Researcher: The target is an SGF29 C-terminal domain-containing protein from Mucoromycotina: MLQPRNVIAVHEADEIHGAEISVGNDVLALYPGTTCFYKATVITPPSKNKDTNYLSSYKVQFEDDNDQVKYVLARNVLEVPKPK
The starting antibody Fv is: VH: QVQLTESGPGLVAPSQSLSITCTVSGFSLSDYRVHWVRQPPGKGLEWLVVITSRGNARYNSALKSRLSISKDNSKSQVFLKMNSLQTDDTAMYYCARGNVMDYWGQGTTLTVSS VL: DIELTQSPATLSVTPGDSVSLSCRASQSVEQVLHWYQQKSHESPRLLIKYADTLESGIPSRFSGSGSGTDFTLSINSVETEDFGMYFCQQSLYSQRTFGGGTKLEIK

In silico complex, binder last:
């Protein structure tokens, strides 16, 4: 069961599409093959991605999937709202 | 201010168990993973275990049979237990926050001696 | 498990020298390699994350490079406050490992 903290409103994500999320930042990323976003850390942003099989994608490391590394399309990677 | 503070028994006899606590402030354990890392006197760093923000644990495979980790988010505390202590478990024990360990506690010394 | 081999074990320098510290992985860790500094009687401090990204608040004389199996931490113009131990650490695999460390000491 997903925890509520792993869901971000889609329309807020659209407002930040112009800025690339930096290496080492925590994000919510659409887990491949699912409809759900899970916490991950940015390893490589799209501008630095050298793998031509994964254009326009972030390379991220998922927290709770045994630290597995996956590529996720940039539109499916959302910045976590900053806590106070 | 992000802070982590380790507390433990200081001195423990061989074959006994270690219980140490990491108390955190300035962030929520529901948002950040926490690691335990130890350092024997004059030696390097050894990663022990991580507990993720959702409560899942990953252990150093060489020590897994002797380690357990848990946390209480409402108390802002992470708990490490290590069984069957021997003298070579003598070390400084640190807790550290985040995937890349950007904040560390000051550490707590454990001495295992008769 | 991934073994990280740091060299040299000890590096003796005069303040103002520029130095490079090596970390070699037994198999590829891609760019998921981090560097920490530990001064005498202190906790480790994160310097460089993901091979080449400087942590906020770390002086720009520190830099990192490399990917795969070979990584370098560089310090341009060592200052007296830089003496201490330096450790690399990989987190590509769940079995996180540290290198054995390089001691940077005054000549």
């Amino acid at each position: 069961m997903l925890q509520p903290r792993n869901v971000i409103a889609v329309h807020e994500a659209d407002e930040i599409h112009g800025a690339e999320i930096s290496v080492g930042n925590d994000v919510l990323a659409l887990y491949p093959g699912t409809t759900c976003f899970y916490k991950a850390t940015v390893i490589t942003p799209p501008s630095k991605n050298k793998d031509t099989n994964y254009l326009s994608s972030y390379k991220v490391q998922f927290e709770d999937d045994n630290d597995q590394v996956k590529y996720v399309l940039a539109r499916n990677v959302l910045e976590v709202p900053k806590p106070k | 201010q992000v802070q982590l503070t380790e507390s433990g028994p200081g001195l423990v006899a061989p074959s006994q168990s270690l219980s140490i606590t990491c108390t955190v402030s300035g962030f929520s354990l529901s948002d950040y993973r926490v690691h335990w890392v130890r350092q024997p006197p004059g030696k390097g760093l050894e990663w022990l275990v991580v507990i993720t923000s959702r409560g899942n644990a990953r252990y150093n495979s060489a020590l897994k049979s002797r380690l357990s980790i848990s946390k209480d988010n409402s108390k802002s505390q992470v708990f490490l237990k290590m069984n069957s202590l021997q003298t070579d478990d003598t070390a400084m024990y640190y807790c550290a926050r985040g995937n890349v360990m950007d904040y560390w506690g000051q550490g707590t010394t454990l001495t295992v001696s008769s | 498990d991934i073994e990280l081999t740091q060299s040299p074990a000890t590096l003796s320098v005069t303040p103002g020298d520029s130095v490079s510290l090596s970390c070699r992985a037994s198999q590829s860790v891609e760019q998921v390699l981090h560097w920490y500094q530990q001064k005498s009687h202190e906790s480790p401090r994160l310097l460089i994350k993901y091979a080449d990204t400087l942590e906020s608040g770390i002086p720009s004389r520190f830099s990192g490079s490399g990917s795969g199996t070979d990584f370098t931490l560089s310090i341009n113009s060592v200052e007296t406050e830089d003496f201490g131990m330096y450790f690399c650490q990989q987190s590509l695999y769940s079995q996180r490992t540290f290198g054995g460390g390089t001691k940077l000491e005054i000549k």
Where does it sit?

Modeller: Its heavy chain faces an acidic stretch of the target: loop residues Glu63 and Asp64, and nearby Asp67. Its light chain covers Val23, Gly24 and Ile43 and reaches Lys59, and both chains meet Gln61. Numbering runs sequentially along each chain, and residues without a chain name are the target's. All structures and binding effects here are computed, not measured. Each variant is built on and compared with the reference, the best design so far.

Researcher: Heavy-chain Asn99 in CDR-H3 hydrogen-bonds to Gln61, as does the backbone of light-chain Leu92 in CDR-L3. Is heavy-chain Asn99Leu/light-chain Leu92Met bad news for binding?

Modeller: Yes, predicted binding suffers. The leucine rests against Gln61 and the methionine against Val69, but both hydrogen bonds go. Losing them may be the cost, though neither substitution can be blamed individually.

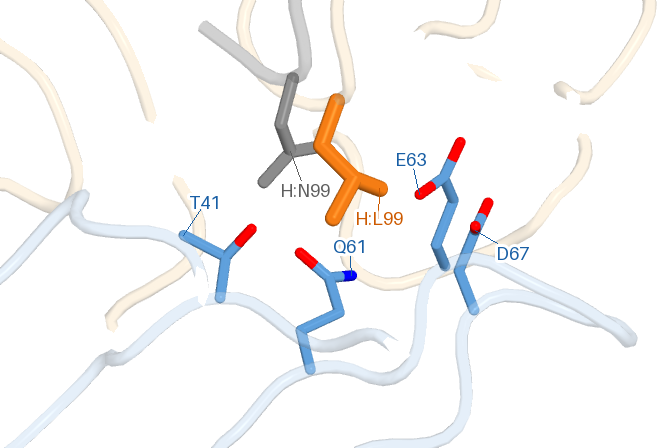
Heavy-chain Asn99Leu near Gln61 and Glu63, with the old side chain gray, the new one orange and target residues blue. Only one of the repeated predictions is pictured each time, with dashes for its possible hydrogen bonds; the discussion ignores those that don't recur across predictions.

Researcher: Light-chain Val32 in CDR-L1 lies against Ile43. Is Val32Asn likely to be harmful?

Modeller: No, it is predicted to be about neutral. Asparagine only grazes Ile43 and Gln61, suggesting that the valine's contact contributes little.

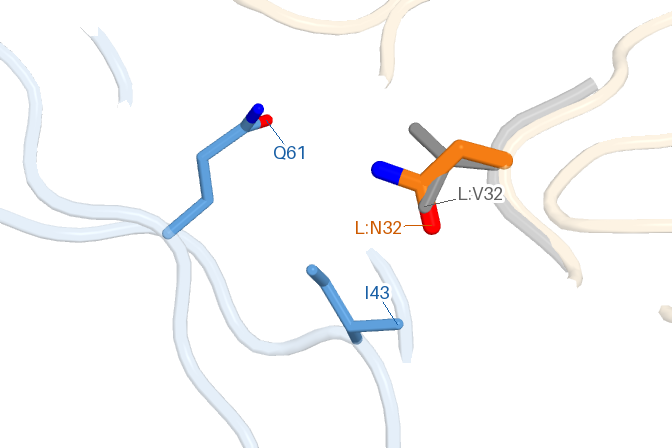
Light-chain Val32Asn beside Ile43 and Gln61.

Researcher: Heavy-chain Arg33 in CDR-H1 lies along Glu63 and forms salt bridges with it and Asp67. Is Arg33Tyr a weaker or stronger partner?

Modeller: Weaker, by prediction. Tyrosine still touches Glu63 and hydrogen-bonds to Asp67, but a neutral ring probably cannot replace a positive charge between these carboxylates.

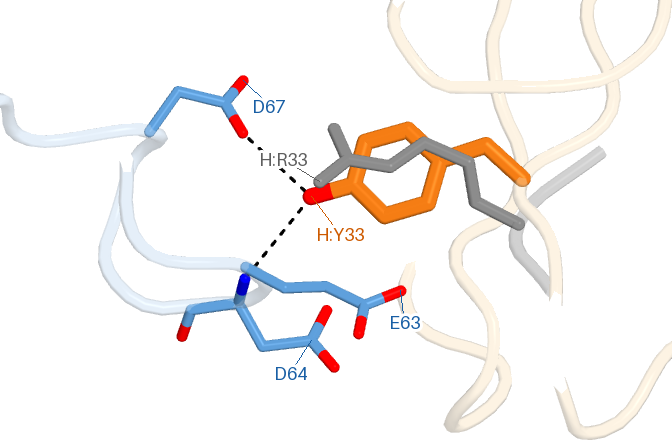
Heavy-chain Arg33Tyr near Glu63, Asp64 and Asp67.

Researcher: Heavy-chain Arg54 in CDR-H2 leans on Asp64 and forms a salt bridge with it. Where does Arg54His stand?

Modeller: About level with the reference in predicted binding. Histidine hydrogen-bonds to Asp64, so a polar partner may be enough here.

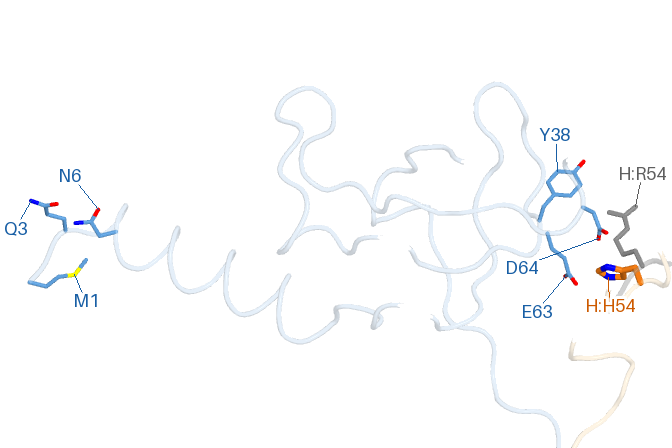
Heavy-chain Arg54His with Glu63, Asp64 and neighbouring target residues.

Researcher: Heavy-chain Arg58 in CDR-H2 hydrogen-bonds to Asn66, and light-chain Arg96 in CDR-L3 pairs with Asp67. How would you describe the impact of heavy-chain Arg58Lys/light-chain Arg96Lys?

Modeller: Positive for predicted binding, and this becomes the reference. The lysines keep the same charge and partners, so the contacts explain neither the gain nor which substitution supplies it.

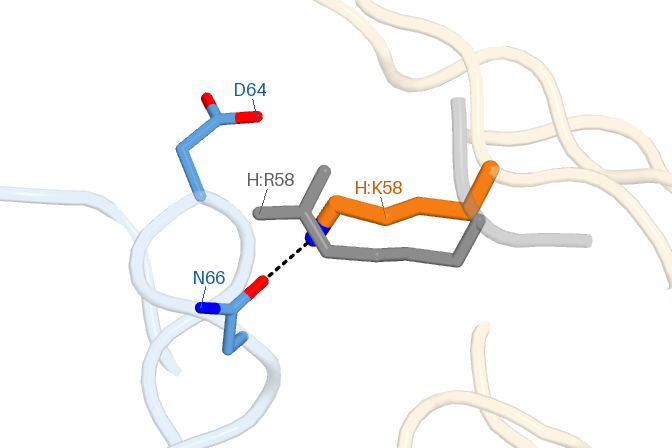
Heavy-chain Arg58Lys near Asp64 and Asn66.

Researcher: Heavy-chain Thr52 in CDR-H2 touches Glu63 and Asp64 and hydrogen-bonds to the latter. Is Thr52Asp something I'd regret ordering?

Modeller: Probably; predicted binding gets worse. Aspartate still touches Glu63, but loses the hydrogen bond and puts a negative charge near Asp64. Repulsion is the likely reason.

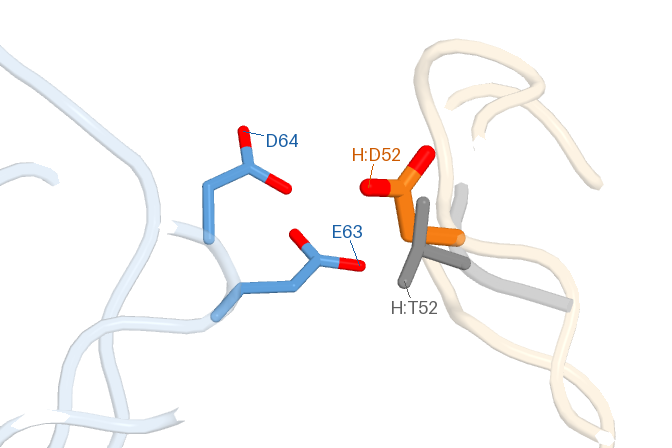
Heavy-chain Thr52Asp beside Glu63 and Asp64.

Researcher: Back to light-chain Val32, against Ile43. Does Val32Phe spell trouble?

Modeller: Yes, modelled binding drops. The ring reaches Ile43, Gln61 and Val69, but heavy-chain Arg33 loses its salt bridge to Glu63. Since the smaller asparagine is tolerated, bulk here may disturb the fit elsewhere.

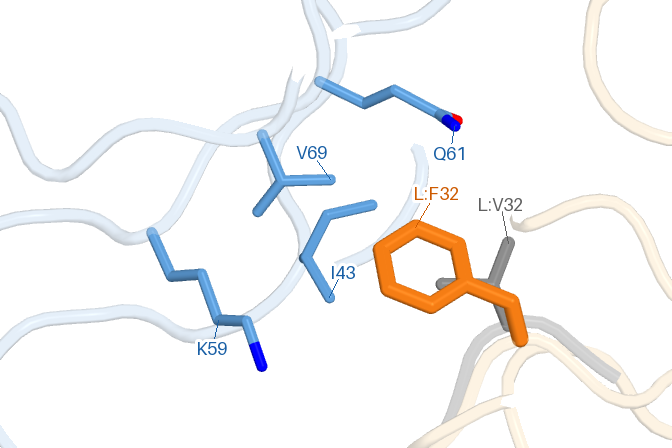
Light-chain Val32Phe among Ile43, Lys59, Gln61 and Val69.

Researcher: Is heavy-chain Thr52Ile likely to do harm, given the threonine's contacts with Glu63 and Asp64?

Modeller: No, the prediction is roughly neutral. Isoleucine rests on Glu63, while Asp64 loses its hydrogen bonds from this position and heavy-chain Asn56. Those bonds seem dispensable, which points to charge as the aspartate's problem.

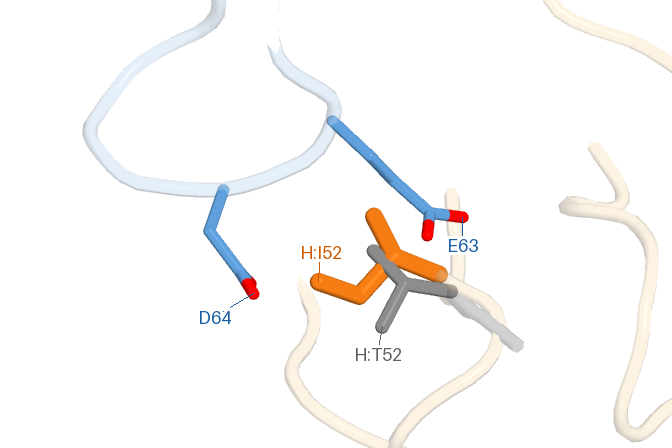
Heavy-chain Thr52Ile beside Glu63 and Asp64.

Researcher: Light-chain Tyr50 in CDR-L2 covers Val23, Gly24 and Ile43. Does Tyr50Phe make a weaker or stronger partner?

Modeller: Stronger, the prediction says, so it joins the reference. Phenylalanine keeps those contacts and adds Thr41, while light-chain Thr53 meets Val23. Without its hydroxyl, the ring probably settles better on this largely nonpolar patch.

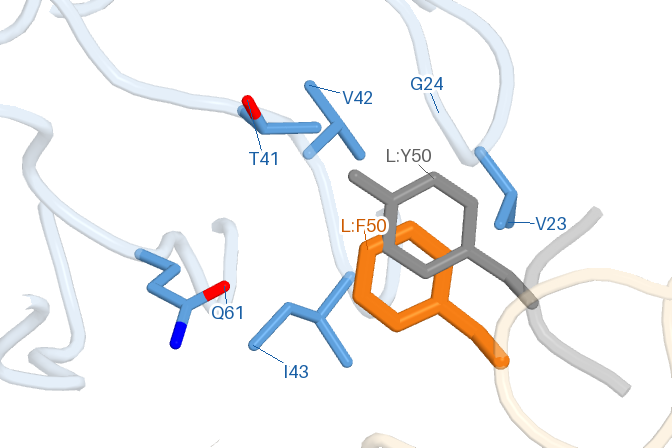
Light-chain Tyr50Phe with Val23, Gly24, Thr41 and Ile43.

Researcher: Heavy-chain Arg33 bridges Glu63 and Asp67, and heavy-chain Asn99 now hydrogen-bonds to Thr41 and Gln61. Where does Arg33Tyr/Asn99Lys stand?

Modeller: Far behind the reference in predicted binding. The lysine pairs with Asp26 and Glu63, but the tyrosine hardly reaches Glu63. The antibody shifts, losing backbone hydrogen bonds to Lys39 and Glu63. A nearby positive charge apparently cannot stand in for the arginine, though the lysine's own effect is not isolated.

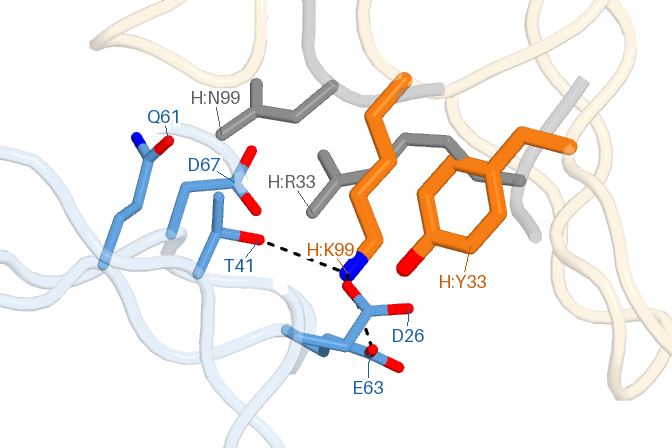
Heavy-chain Arg33Tyr/Asn99Lys with Asp26, Thr41, Gln61, Glu63 and Asp67.

Researcher: Heavy-chain Arg54 pairs with Asp64, heavy-chain Asn99 bonds to Thr41 and Gln61, and light-chain framework residue Lys49 grazes Val23 and Gly24. What is the impact of heavy-chain Arg54Trp/Asn99Leu with light-chain Lys49Arg?

Modeller: Strongly negative, by prediction. No reliable bound arrangement emerges, so there are no new contacts to read. Replacing polar partners with hydrophobic side chains may contribute, but the substitutions cannot be separated.

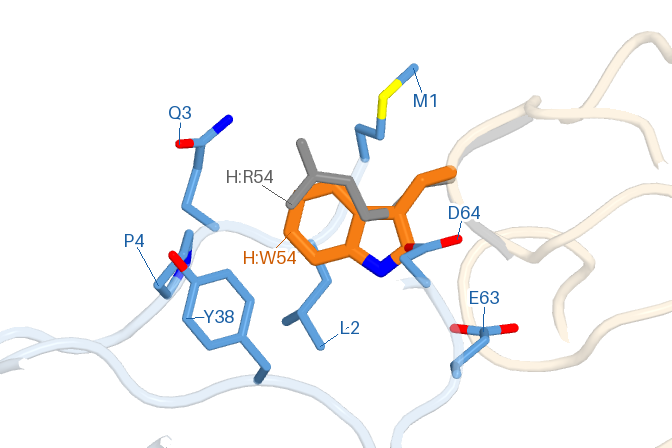
Heavy-chain Arg54Trp laid onto the reference's pose, near Tyr38, Glu63 and Asp64.

Researcher: Light-chain Glu30 in CDR-L1 forms a salt bridge with Lys59. Would I regret ordering Glu30Asp?

Modeller: Not really; predicted binding is about unchanged, and the reference stays. The shorter acid still pairs with Lys59, so either length seems to serve.

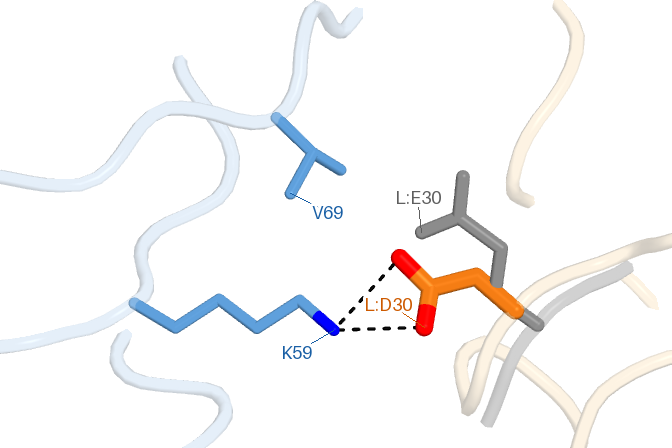
Light-chain Glu30Asp near Lys59 and Val69.

Researcher: Heavy-chain Thr52 still touches Glu63 and hydrogen-bonds to Asp64. Is Thr52Leu bad news?

Modeller: No, good news: predicted binding rises, and this is the new reference. Leucine lies against Glu63 without the Asp64 bond, while heavy-chain Ser53 gains a hydrogen bond to Lys39 and light-chain Lys49 meets Val23. Isoleucine brings no gain, so shape probably matters as well as hydrophobicity.

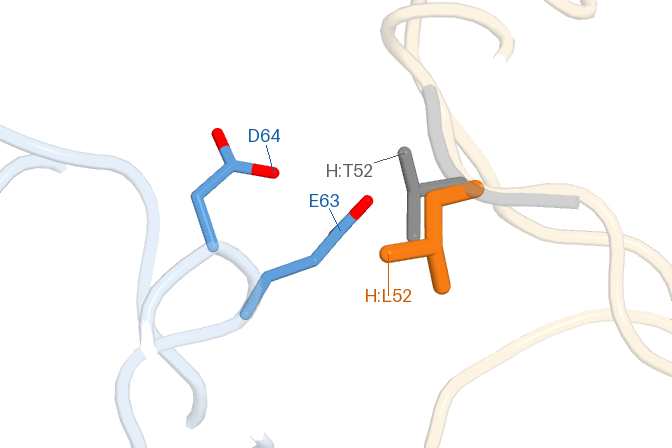
Heavy-chain Thr52Leu beside Glu63 and Asp64.

Researcher: Heavy-chain Ser30 in CDR-H1 has no lasting contact, and light-chain Glu30 now only brushes Lys59 and Val69. Light-chain Gln31 touches Ile43 and hydrogen-bonds to Thr44 and Lys59. Is heavy-chain Ser30Thr with light-chain Glu30Asp/Gln31His likely to hurt?

Modeller: No, it is expected to be about neutral. The threonine stays free of the target, the aspartate pairs with Lys59, and the histidine loses the glutamine's hydrogen bonds. Gain and loss may cancel, or both may be small.

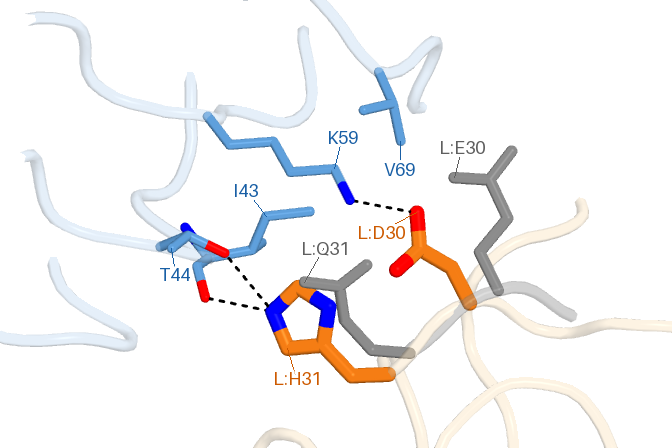
Light-chain Glu30Asp/Gln31His with Ile43, Thr44, Lys59 and Val69.

Researcher: Heavy-chain Tyr32 in CDR-H1 skims Asp26 and Lys39, light-chain Glu30 brushes Lys59 and Val69, and light-chain Ser94 in CDR-L3 now holds no steady contact. Is heavy-chain Tyr32Lys with light-chain Glu30Asp/Ser94Gly weaker or stronger?

Modeller: Stronger in the prediction, and all three enter the reference. The lysine forms a salt bridge with Asp26, the aspartate pairs with Lys59, and the glycine backbone hydrogen-bonds to Asn66, which heavy-chain Lys58 releases. Light-chain Tyr93 also meets Gln68. Light-chain Glu30Asp alone is neutral on an earlier reference, so the other substitutions may matter more, but neither is isolated.

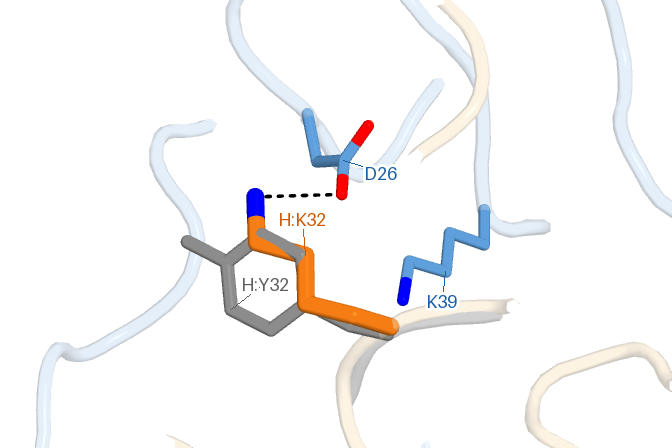
Heavy-chain Tyr32Lys near Asp26 and Lys39.

Researcher: Heavy-chain Leu52 rests on Glu63. Where does Leu52Met stand?

Modeller: Roughly level with the reference, by prediction, so leucine stays. Methionine makes the same contact. Unlike threonine and isoleucine, neither branches at the beta carbon, which may suit this spot.

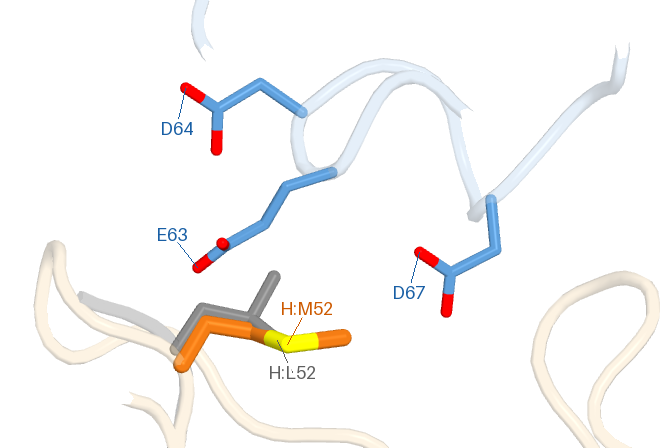
Heavy-chain Leu52Met near Glu63, Asp64 and Asp67.

Researcher: Heavy-chain Ser53 in CDR-H2 hydrogen-bonds to Lys39 and, through both side chain and backbone, to Glu63. What is the impact of Ser53Thr?

Modeller: Negligible for predicted binding. Threonine keeps the Glu63 bonds and leans on Lys39 instead of bonding to it, apparently an even exchange.

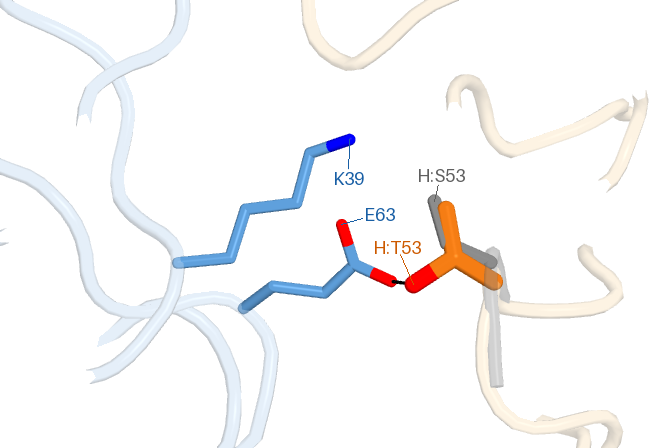
Heavy-chain Ser53Thr with Lys39 and Glu63.

Researcher: Heavy-chain Arg33 bridges Glu63 and Asp67, and light-chain Thr53 in CDR-L2 touches Val23. Would I regret heavy-chain Arg33Glu/light-chain Thr53Asp?

Modeller: Probably; modelled binding gets worse. The aspartate keeps Val23 and pairs with Lys48, and heavy-chain Lys58 picks up Asp67, but the glutamate brings a like charge close to Glu63. That reversal is the likelier cause, since replacing this arginine with tyrosine also hurts, though the pair is not separated.

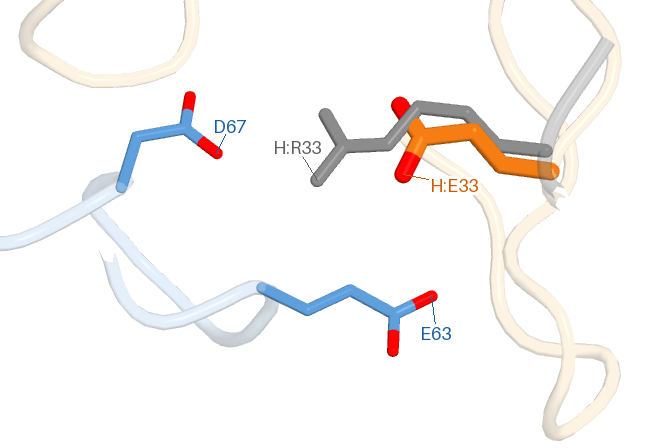
Heavy-chain Arg33Glu near Glu63 and Asp67.

Researcher: Which design comes out best overall?

Modeller: The one carrying heavy-chain Tyr32Lys/Thr52Leu/Arg58Lys and light-chain Glu30Asp/Tyr50Phe/Ser94Gly/Arg96Lys. It is predicted to bind far better than the start, with a confidently modelled interface.

Its sequence is: VH: QVQLTESGPGLVAPSQSLSITCTVSGFSLSDKRVHWVRQPPGKGLEWLVVILSRGNAKYNSALKSRLSISKDNSKSQVFLKMNSLQTDDTAMYYCARGNVMDYWGQGTTLTVSS VL: DIELTQSPATLSVTPGDSVSLSCRASQSVDQVLHWYQQKSHESPRLLIKFADTLESGIPSRFSGSGSGTDFTLSINSVETEDFGMYFCQQSLYGQKTFGGGTKLEIK

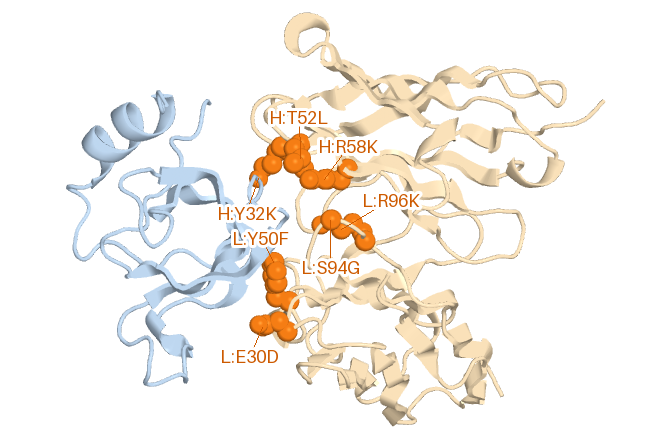
The final complex, with the target pale blue, the binder pale orange and side chains that differ from the start as orange spheres.

Researcher: So what does this target want from a binder?

Modeller: The predictions favor positive charge facing its acidic residues: arginine at heavy-chain 33 for Glu63 and Asp67, with lysines at light-chain 96 for Asp67 and heavy-chain 32 for Asp26, although the lysines only appear in combined variants. Around Glu63 and Asp64, they favor leucine or methionine at heavy-chain 52, a small hydroxyl side chain at 53, and arginine or histidine at 54.

On the nonpolar patch of Val23, Gly24 and Ile43, they favor phenylalanine at light-chain 50. Either acid at light-chain 30 serves Lys59. Asparagine at heavy-chain 99, bonding to Thr41 and Gln61, looks worth keeping: every variant replacing it fares worse, though always alongside other substitutions.

They disfavor acids next to Glu63 and Asp64, removal of the heavy-chain Arg33 charge, and a bulky ring at light-chain 32, where extra contact comes with weaker predicted binding.